# Fitting a nanobody to the Arabidopsis F-box protein At1g11810

The nanobody covered a patch of strands and flanking loops on the Arabidopsis thaliana F-box protein At1g11810, where aromatic and aliphatic side chains lay among charged ones. Every structure here, and every gain, loss or tie, was computed rather than measured.

Target: MTTTMSTLPVVLVDEILARVPITSLRSLRSTCKKWEASSKTNLVGGKATARKSSHVGFILIGDKICSMKLDLNGGDDFVDTSVNQVSAFDGFAISQLFHCDGLLFCISNNHYSNYTLMVCNMYLGETRLIQNRSLFESYQNFCSYAFGYDSSKNRNHKILRNNSVSGGYEIYSLKSDSWKDLNVDLEKSIHLWRLGSVSLKGNAYFRVIKVIEEGVWEYNLLCFDFTRESFGKLLSLPFESLGDEGEGIMVISCVRDDHLAVLYQRDTLGIWISTEIEPNKVSWREFLQVDLATLDGFPDVFIAGRFIVDEEKQVVVVFGQETELDLNHGNAFIFGRDGYFTSFTVGDAPPEDFTSYVPSLVSLQIDKTGKRKARDD

Starting nanobody: ELQLVESGGGLVQAGGSLTVSCAASSFTFSSYAMGWSRQAPGKERELVASITSGGSTKYRDTVKGRFTISRDNAKNTLYLQMNSLKPEDTAMYYCARSVEIHGEVWTSWDYWGQGTQVTVSG

Co-folded model of the target and the binder:
């Protein structure tokens, strides 16, 4: 059964359509003309829209997928937010959310510790359940996942899974609707983080640790190349994490759709943006450094989660947890230069797994006669 | 050399109880997450329970309420107390460790013991 797009808030649908790439998509002609008119107003108006930065995407609040629009303004009310639970997912408890190529890959929990894997096209209102290889899918919270696509002409979307019990890797192809075992050449000393990878230009980036010796490890970055179906080399980070000094918190996010950002939290909160990022190569530039100890009124305990970089406003929006004991309060913080910070409420539970969204016309339906039509127009 | 040695397995009647234990050596036991898995003949290995260094526990639904995982960091020993045993609990039980970062089990279990057999009859 395909879920329709009618369950999205109307204002968010307009913002999603503004992000659709302009190609030979005849079915969106009237929308394209509206989009062009809006874009030309912004171009002619100079920097009118530059004083306003908008971020649109999906976020997990508790176990619920919510749509989010975040406007960063100048003046009195710097932050304007709109957060709406996506009713199409009522009845699902979502534990992880991945975005790639305008598709959401979701991991849903149910009553029996079974986990459902699904890929959703929120623009088309389509959902595809991913067939499990084994009746032991109840181990899903012990797997690492990644979502991406290869360089084939029509982009074959794929899901990488590392089963933490068996240690094995497997890869699912949406095109073939099947899993296969994957032989991975990865050193035993390298451990992928179980929760969350980030998709960028079809490939997935993992936060990893490399164990040097007992109790001594360091953070690293590792790319899985979905075209070659292999991991690249360890990618260097712009900060030191080795040994006892590696007690910090590392988070990764995308910037636009072509760069990574990395956040490292200790006594300071540092944010860097990649200047170059490929499966075997990375270069970094510093974006922001914040000394958390000097911030008057900042909470005693804060654990950074996903974040959004706004290069025009020169701020970072960080979702996270303020205290271990107050799990009923969801705040996000905005950090800027010279000790600037503020906060806003996102929901009644700590927010997780924010992802920017770009609508897609890729169809997920499978034709029972061997033909499943993409909605090209 | 790193060792995980399970013991305490045996034959027990349905409805009975049994405790298996795992002695760890040659690593800093208190710094790792620990777990119990099991494998019945002809079946894939399945995780039964896990416990973090700080004592936070997770259980497979089919054993929740009947099994209790615990650890004694001073004795470098992991335990699984199994109550109300059923024939479907018959399996080889394996002790395992995992890297723990920020109080969380990382991705994969990096070392396993040789196992101890639990057989539930009736």
């Amino acid at each position: 059964m395909t879920t329709t797009m009618s369950t999205l808030p109307v204002v968010l649908v307009d913002e999603i359509l503004a992000r659709v790439p302009i190609t030979s998509l005849r079915s969106l002609r009237s929308t394209c003309k509206k989009w062009e008119a809006s874009s030309k107003t912004n171009l002619v108006g100079g920097k009118a829209t530059a004083r306003k930065s908008s971020h649109v995407g999906f976020i997990l609040i508790g176990d619920k997928i919510c749509s989010m629009k975040l406007d960063l303004n100048g003046g009195d009310d710097f932050v304007d937010t709109s957060v709406n639970q996506v009713s199409a997912f009522d009845g699902f408890a979502i534990s992880q959310l991945f975005h790639c190529d305008g598709l959401l890959f979701c991991i849903s929990n149910n009553h029996y510790s079974n986990y459902t894997l699904m890929v959703c096209n929120m623009y088309l209102g389509e959902t595809r359940l991913i067939q499990n290889r084994s009746l032991f899918e109840s181990y899903q919270n012990f797997c690492s996942y990644a979502f991406g696509y290869d360089s084939s002409k029509n982009r074959n979307h794929k899901i990488l899974r590392n089963n933490s019990v068996s240690g094995g890797y497997e890869i699912y192809s949406l095109k073939s609707d099947s899993w296969k075992d994957l032989n991975v050449d990865l050193e035993k000393s390298i451990h992928l983080w179980r929760l969350g990878s980030v998709s960028l230009k079809g490939n997935a980036y993992f936060r990893v640790i490399k164990v040097i010796e007992e109790g001594v490890w360091e953070y690293n970055l590792l790319c899985f190349d979905f075209t070659r179906e292999s991991f690249g080399k360890l990618l260097s980070l712009p900060f030191e994490s080795l040994g006892d000094e590696g007690e910090g918190i590392m988070v990764i996010s995308c910037v636009r759709d072509d760069h990574l950002a990395v956040l490292y939290q200790r006594d300071t909160l540092g944010i860097w943006i990649s200047t170059e990022i490929e499966p075997n190569k990375v270069s970094w530039r510093e974006f922001l450094q914040v000394d958390l100890a000097t911030l008057d009124g900042f909470p005693d305990v804060f654990i950074a989660g996903r974040f959004i970089v706004d290069e025009e406003k020169q701020v970072v929006v960080v979702f996270g947890q303020e205290t271990e004991l107050d799990l009923n309060h969801g705040n996000a913080f905005i950090f800027g230069r010279d000790g600037y910070f503020t906060s806003f409420t996102v929901g009644d539970a700590p927010p997780e797994d924010f992802t920017s969204y770009v609508p897609s016309l890729v169809s997920l339906q499978i034709d029972k006669t061997g033909k499943r039509k993409a909605r090209d127009d | 050399e790193l060792q995980l040695v399970e013991s305490g397995g045996g034959l027990v009647q349905a409805g009975g109880s049994l405790t298996v234990s795992c002695a760890a050596s040659s690593f800093t036991f208190s710094s790792y997450a620990m777990g119990w898995s099991r494998q019945a003949p002809g079946k894939e290995r399945e995780l039964v329970a896990s416990i973090t260094s700080g004592g936070s526990t997770k259980y497979r639904d089919t054993v929740k309420g009947r099994f209790t995982i615990s650890r004694d960091n001073a004795k470098n020993t992991l335990y699984l107390q199994m109550n109300s045993l059923k024939p479907e609990d018959t399996a080889m039980y394996y002790c395992a460790r995992s890297v723990e970062i920020h109080g969380e089990v990382w991705t994969s279990w990096d070392y396993w013991g040789q196992g101890t057999q639990v057989t539930v009859s009736g």

Numbering is sequential along each chain, with no antibody scheme applied. All replacements were in the binder.

## CDR3 and the edge of CDR1

Carrying p.Phe27Tyr and p.Trp109Tyr, the binder was predicted to bind far less readily. In CDR1, Phe27 had only grazed target Glu214, while Trp109 in CDR3 had rested on target Ser164 and shared a backbone hydrogen bond with it. The variant could not be placed reliably, so neither replacement could be singled out, and both were dropped.

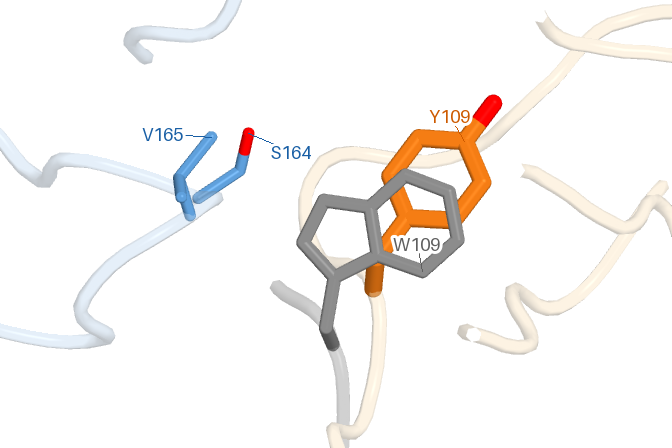
The p.Trp109Tyr replacement beside target Ser164 and Val165, with the old side chain gray, the new one orange and target residues blue. Each close-up shows one of several predicted models, with close polar atoms joined by dashes; some don't hold up in repeat predictions, and the text doesn't count them.

The p.Val99Ser and p.Trp106Ala mutant was expected to bind far less avidly than the running best, still the starting design. These CDR3 residues had covered a stretch of target strands: Val99 touched His191, and Trp106 lay across His191, Leu192, Trp193, Val208 and Ile209. Losing so much nonpolar surface was a plausible cause, though no dependable binding mode emerged to check this against.

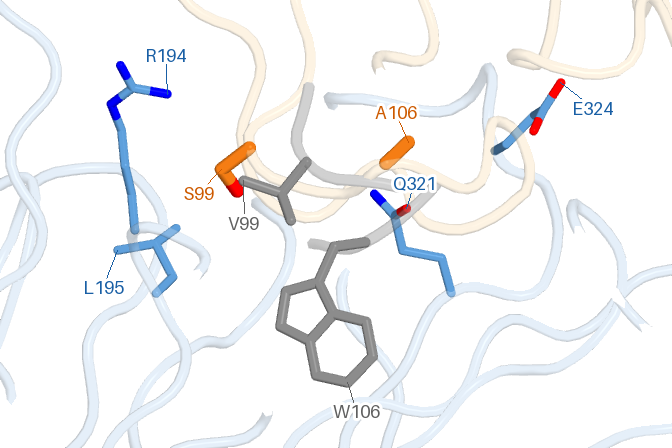
The p.Val99Ser and p.Trp106Ala replacements, with the old binder laid onto the new pose, near target Arg194, Leu195, Gln321 and Glu324.

For the p.Val99Tyr and p.Trp106Tyr variant, predicted binding was stronger than the running best's. Tyr99 reached beyond target His191 to Ile209 and Val211. Tyr106 kept most of the tryptophan's contacts and added a hydrogen bond to target Arg207. Rings tipped with hydroxyls probably suited this partly nonpolar, partly polar surface, though their contributions could not be separated. Both were carried forward.

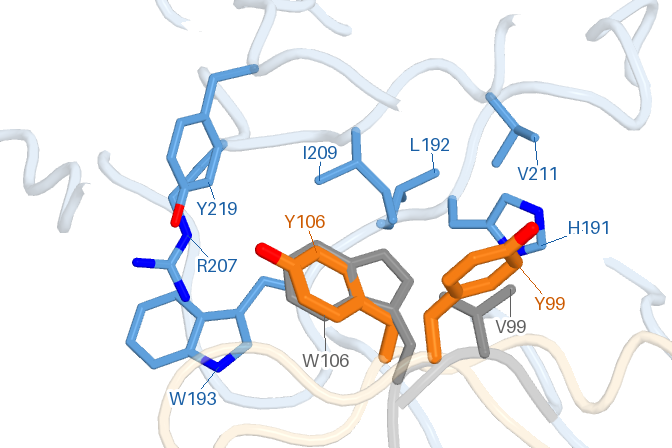
The p.Val99Tyr and p.Trp106Tyr replacements among target His191, Trp193, Arg207, Ile209 and Val211.

With p.His102Arg, the binder's modelled hold loosened slightly. In CDR3, His102 had hydrogen-bonded to the backbone of target Gly246, Glu247 and Gly248. Arginine kept only the Glu247 bond of the three, the binder shifted, and its Glu104 lost a salt bridge to target Arg207. The compact ring seemed a better fit for this loop, and it stayed.

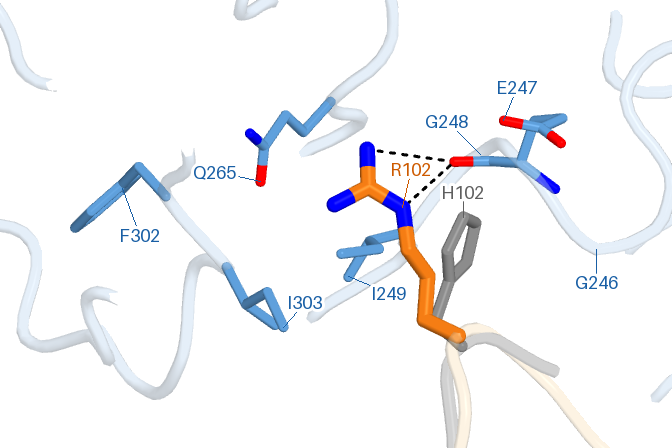
The p.His102Arg replacement near target Gly246, Glu247, Gly248 and Ile249.

## CDR2 and the base of CDR3

Given p.Lys58Trp and p.Arg97Asn, the binder was predicted to bind about as before. In CDR2, Lys58 had sat near the similarly charged target Arg194, whereas Trp58 leaned on target Phe142. At the base of CDR3, Arg97 had formed a salt bridge with target Glu214, but Asn97 found no lasting partner. The binder also shifted. A gain and a loss may have cancelled, and the pair was not kept.

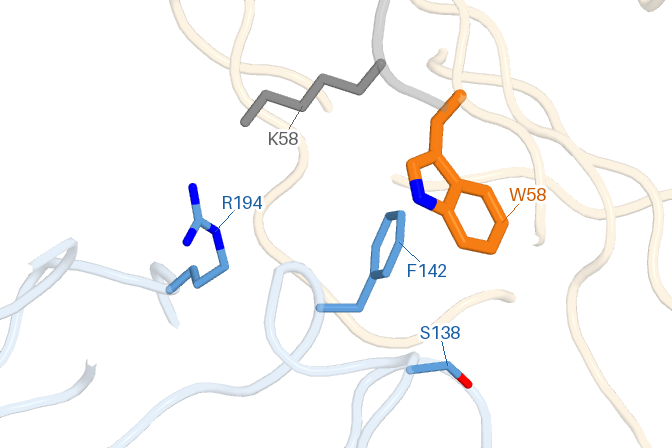
The p.Lys58Trp replacement with target Ser138, Phe142 and Arg194.

The p.Lys58Trp single mutant was expected to bind more avidly than the running best. The indole settled against target Gln140 and Phe142, presumably trading charge repulsion for useful packing, and it was carried forward. This step also suggested that losing binder Arg97 had offset the benefit in the previous one.

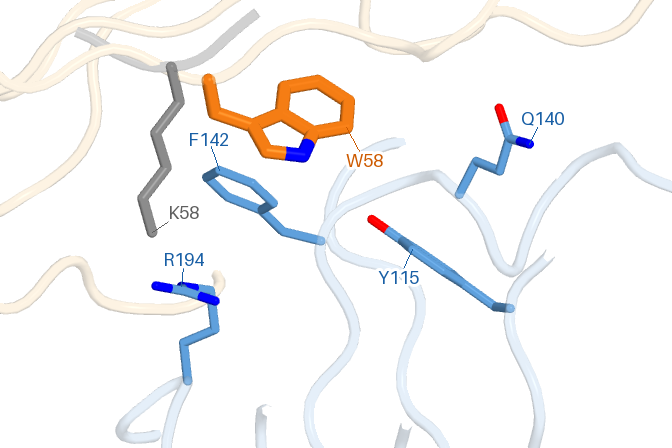
The p.Lys58Trp replacement with target Tyr115, Gln140, Phe142 and Arg194.

For the p.Trp58Asn variant, computed binding was weaker than the running best's. Asparagine hydrogen-bonded to target Asn141 but gave up the ring's contacts with Gln140 and Phe142. Both residues are neutral, so tryptophan apparently offered more than relief from repulsion. Trp58 remained.

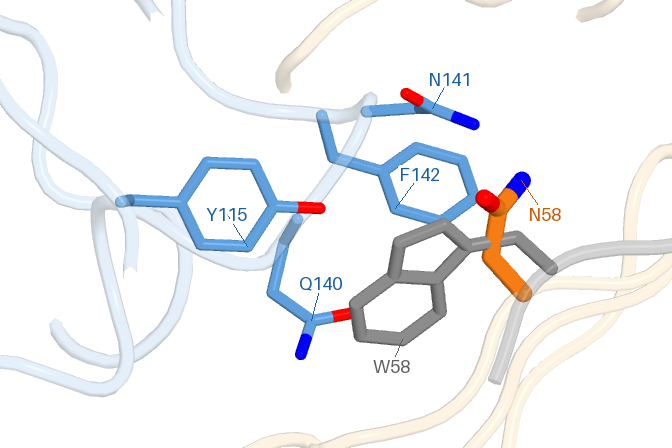
The p.Trp58Asn replacement beside target Gln140, Asn141 and Phe142.

## Along the body of CDR3

With p.Ser108Ala, the predicted hold was essentially unchanged. Alanine touched target His191 just as serine had, suggesting that the hydroxyl contributed little. The running best kept serine.

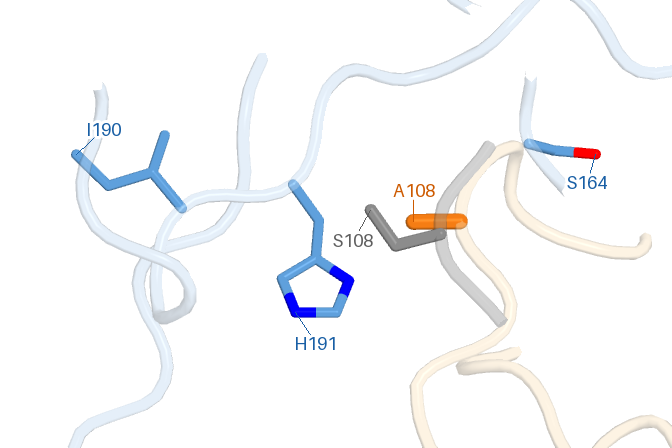
The p.Ser108Ala replacement near target Ser164, Ile190 and His191.

Bearing p.Ser108Pro, the binder was predicted to bind more readily. Where serine had simply rested on target His191, proline lay against Ser164 and made a hydrogen bond to His191 through its own backbone. Binder Val105 and Trp109 also gained main-chain hydrogen bonds with target Arg194 and Ser164, respectively. Proline restricts backbone rotation and may have steadied the loop in a shape suited to this pairing, as alanine would not. It was carried forward.

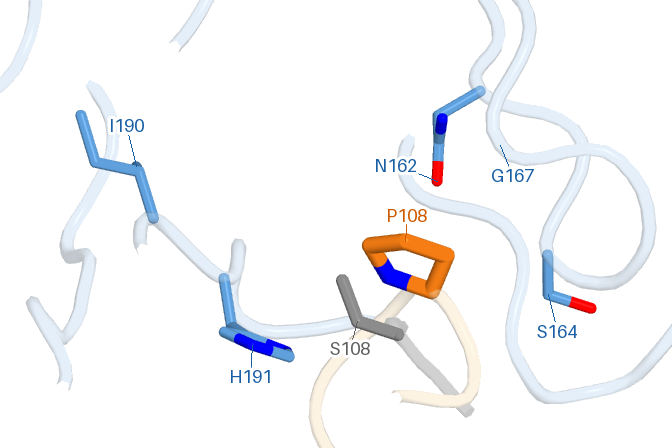
The p.Ser108Pro replacement among target Asn162, Ser164, Gly167 and His191.

The p.Trp109Phe mutant was expected to bind much as the running best did. Phenylalanine preserved the contacts with target Phe142, Ser164 and Val165, including the backbone bond to Ser164. The full indole therefore seemed unnecessary, although the replacement was not adopted.

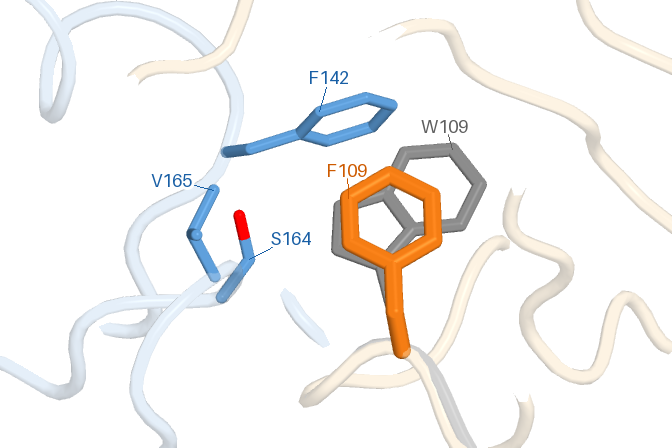
The p.Trp109Phe replacement beside target Phe142, Ser164 and Val165.

For the p.Ile101Trp variant, modelled binding was weaker than the running best's. Isoleucine had nestled against target Trp217. Tryptophan instead touched target Trp193, Arg207 and Ile249, and hydrogen-bonded to Tyr219 and the Gly248 backbone. Meanwhile, binder His102 lost its bonds to target Glu247 and Gly248. The bulky ring probably won its contacts at its neighbor's expense, and Ile101 stayed.

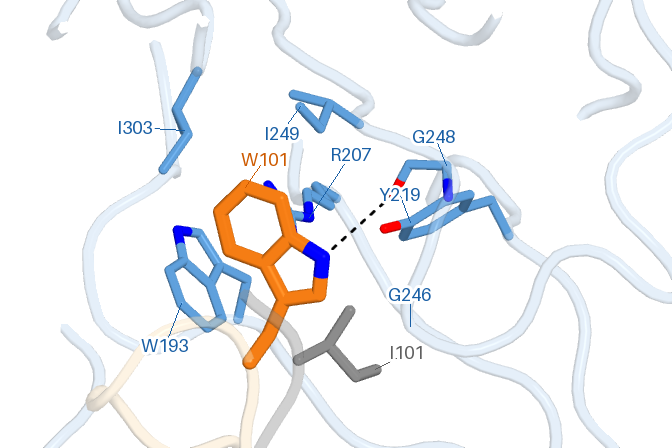
The p.Ile101Trp replacement among target Trp193, Arg207, Tyr219, Gly248 and Ile249.

With p.Trp109Leu, the computed hold stayed about the same, and the running best stood. Leucine lost touch with target Phe142 but still met Ser164 and Val165 and kept the backbone bond. Even an aromatic ring appeared optional here, which left the first step's result unexplained: the Tyr109 hydroxyl, Tyr27 or their combination could have been responsible.

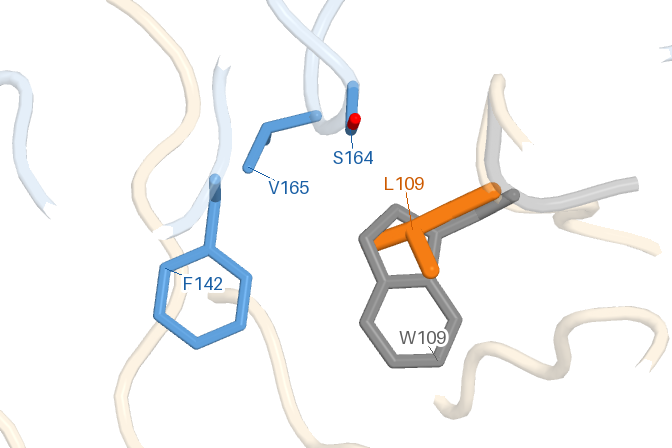
The p.Trp109Leu replacement beside target Phe142, Ser164 and Val165.

Carrying p.Arg97Lys and p.Thr107Asn, the binder was predicted to bind less readily. Lys97 preserved the salt bridge to target Glu214. Asn107 kept threonine's hydrogen bonds to the backbone of target Phe142 and Leu192 and now touched Ser164, but lost the bond to Asn162 and the packing against Leu192. Binder Val105 also lost its backbone bond with target Arg194. These changes pointed toward position 107 without isolating it, and neither replacement was kept.

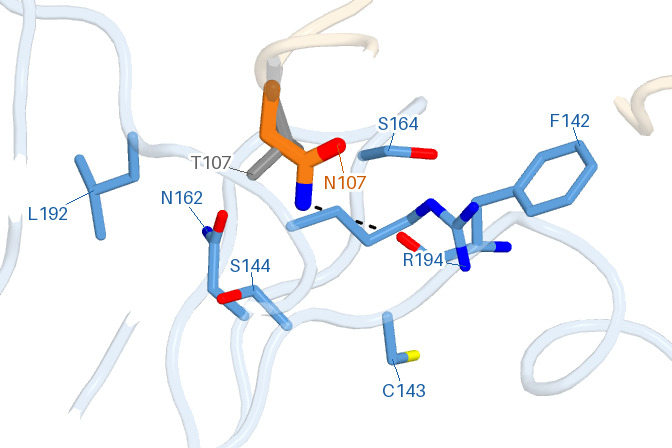
The p.Thr107Asn replacement among target Phe142, Asn162, Ser164, Leu192 and Arg194.

The p.Tyr106Ile mutant was expected to bind about as avidly as the running best. Isoleucine still covered target His191, Leu192, Trp193 and Ile209, while giving up Val208 and the hydrogen bond to Arg207. Nonpolar coverage thus seemed to matter more than that bond. Tyr106 was retained.

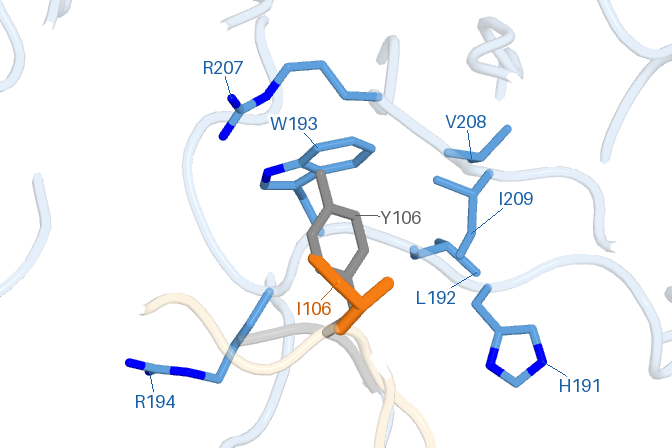
The p.Tyr106Ile replacement among target His191, Leu192, Trp193, Arg207 and Ile209.

## The interface as a whole

The best design overall combined p.Lys58Trp, p.Val99Tyr, p.Trp106Tyr and p.Ser108Pro. It was predicted to bind far better than the start, with a confidently modelled interface.

Its sequence: ELQLVESGGGLVQAGGSLTVSCAASSFTFSSYAMGWSRQAPGKERELVASITSGGSTWYRDTVKGRFTISRDNAKNTLYLQMNSLKPEDTAMYYCARSYEIHGEVYTPWDYWGQGTQVTVSG

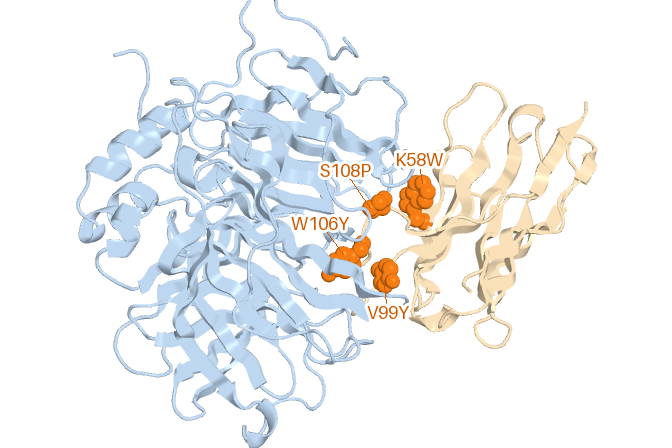
The whole final complex, with the target pale blue, the binder pale orange and side chains that differ from the start as orange spheres.

The predictions favored a CDR3 that covered the target strands around His191 and Ile209 with sizeable, largely nonpolar side chains: tyrosine at binder position 99, and tyrosine or isoleucine at 106. Binder Pro108 supported backbone pairing, Thr107 and His102 supplied hydrogen bonds, and position 109 accepted tryptophan, phenylalanine or leucine. On the flanks, the models preferred binder Trp58 against the target loop from Gln140 to Phe142, and a positive charge at binder position 97 facing target Glu214, with arginine the best-supported choice.

In the binder, the predictions argued against shrinking positions 99 and 106 together, placing lysine or asparagine at 58, enlarging 101 to tryptophan and, more mildly, putting arginine at 102. Tyr27 with Tyr109, and Lys97 with Asn107, were disfavored as pairs.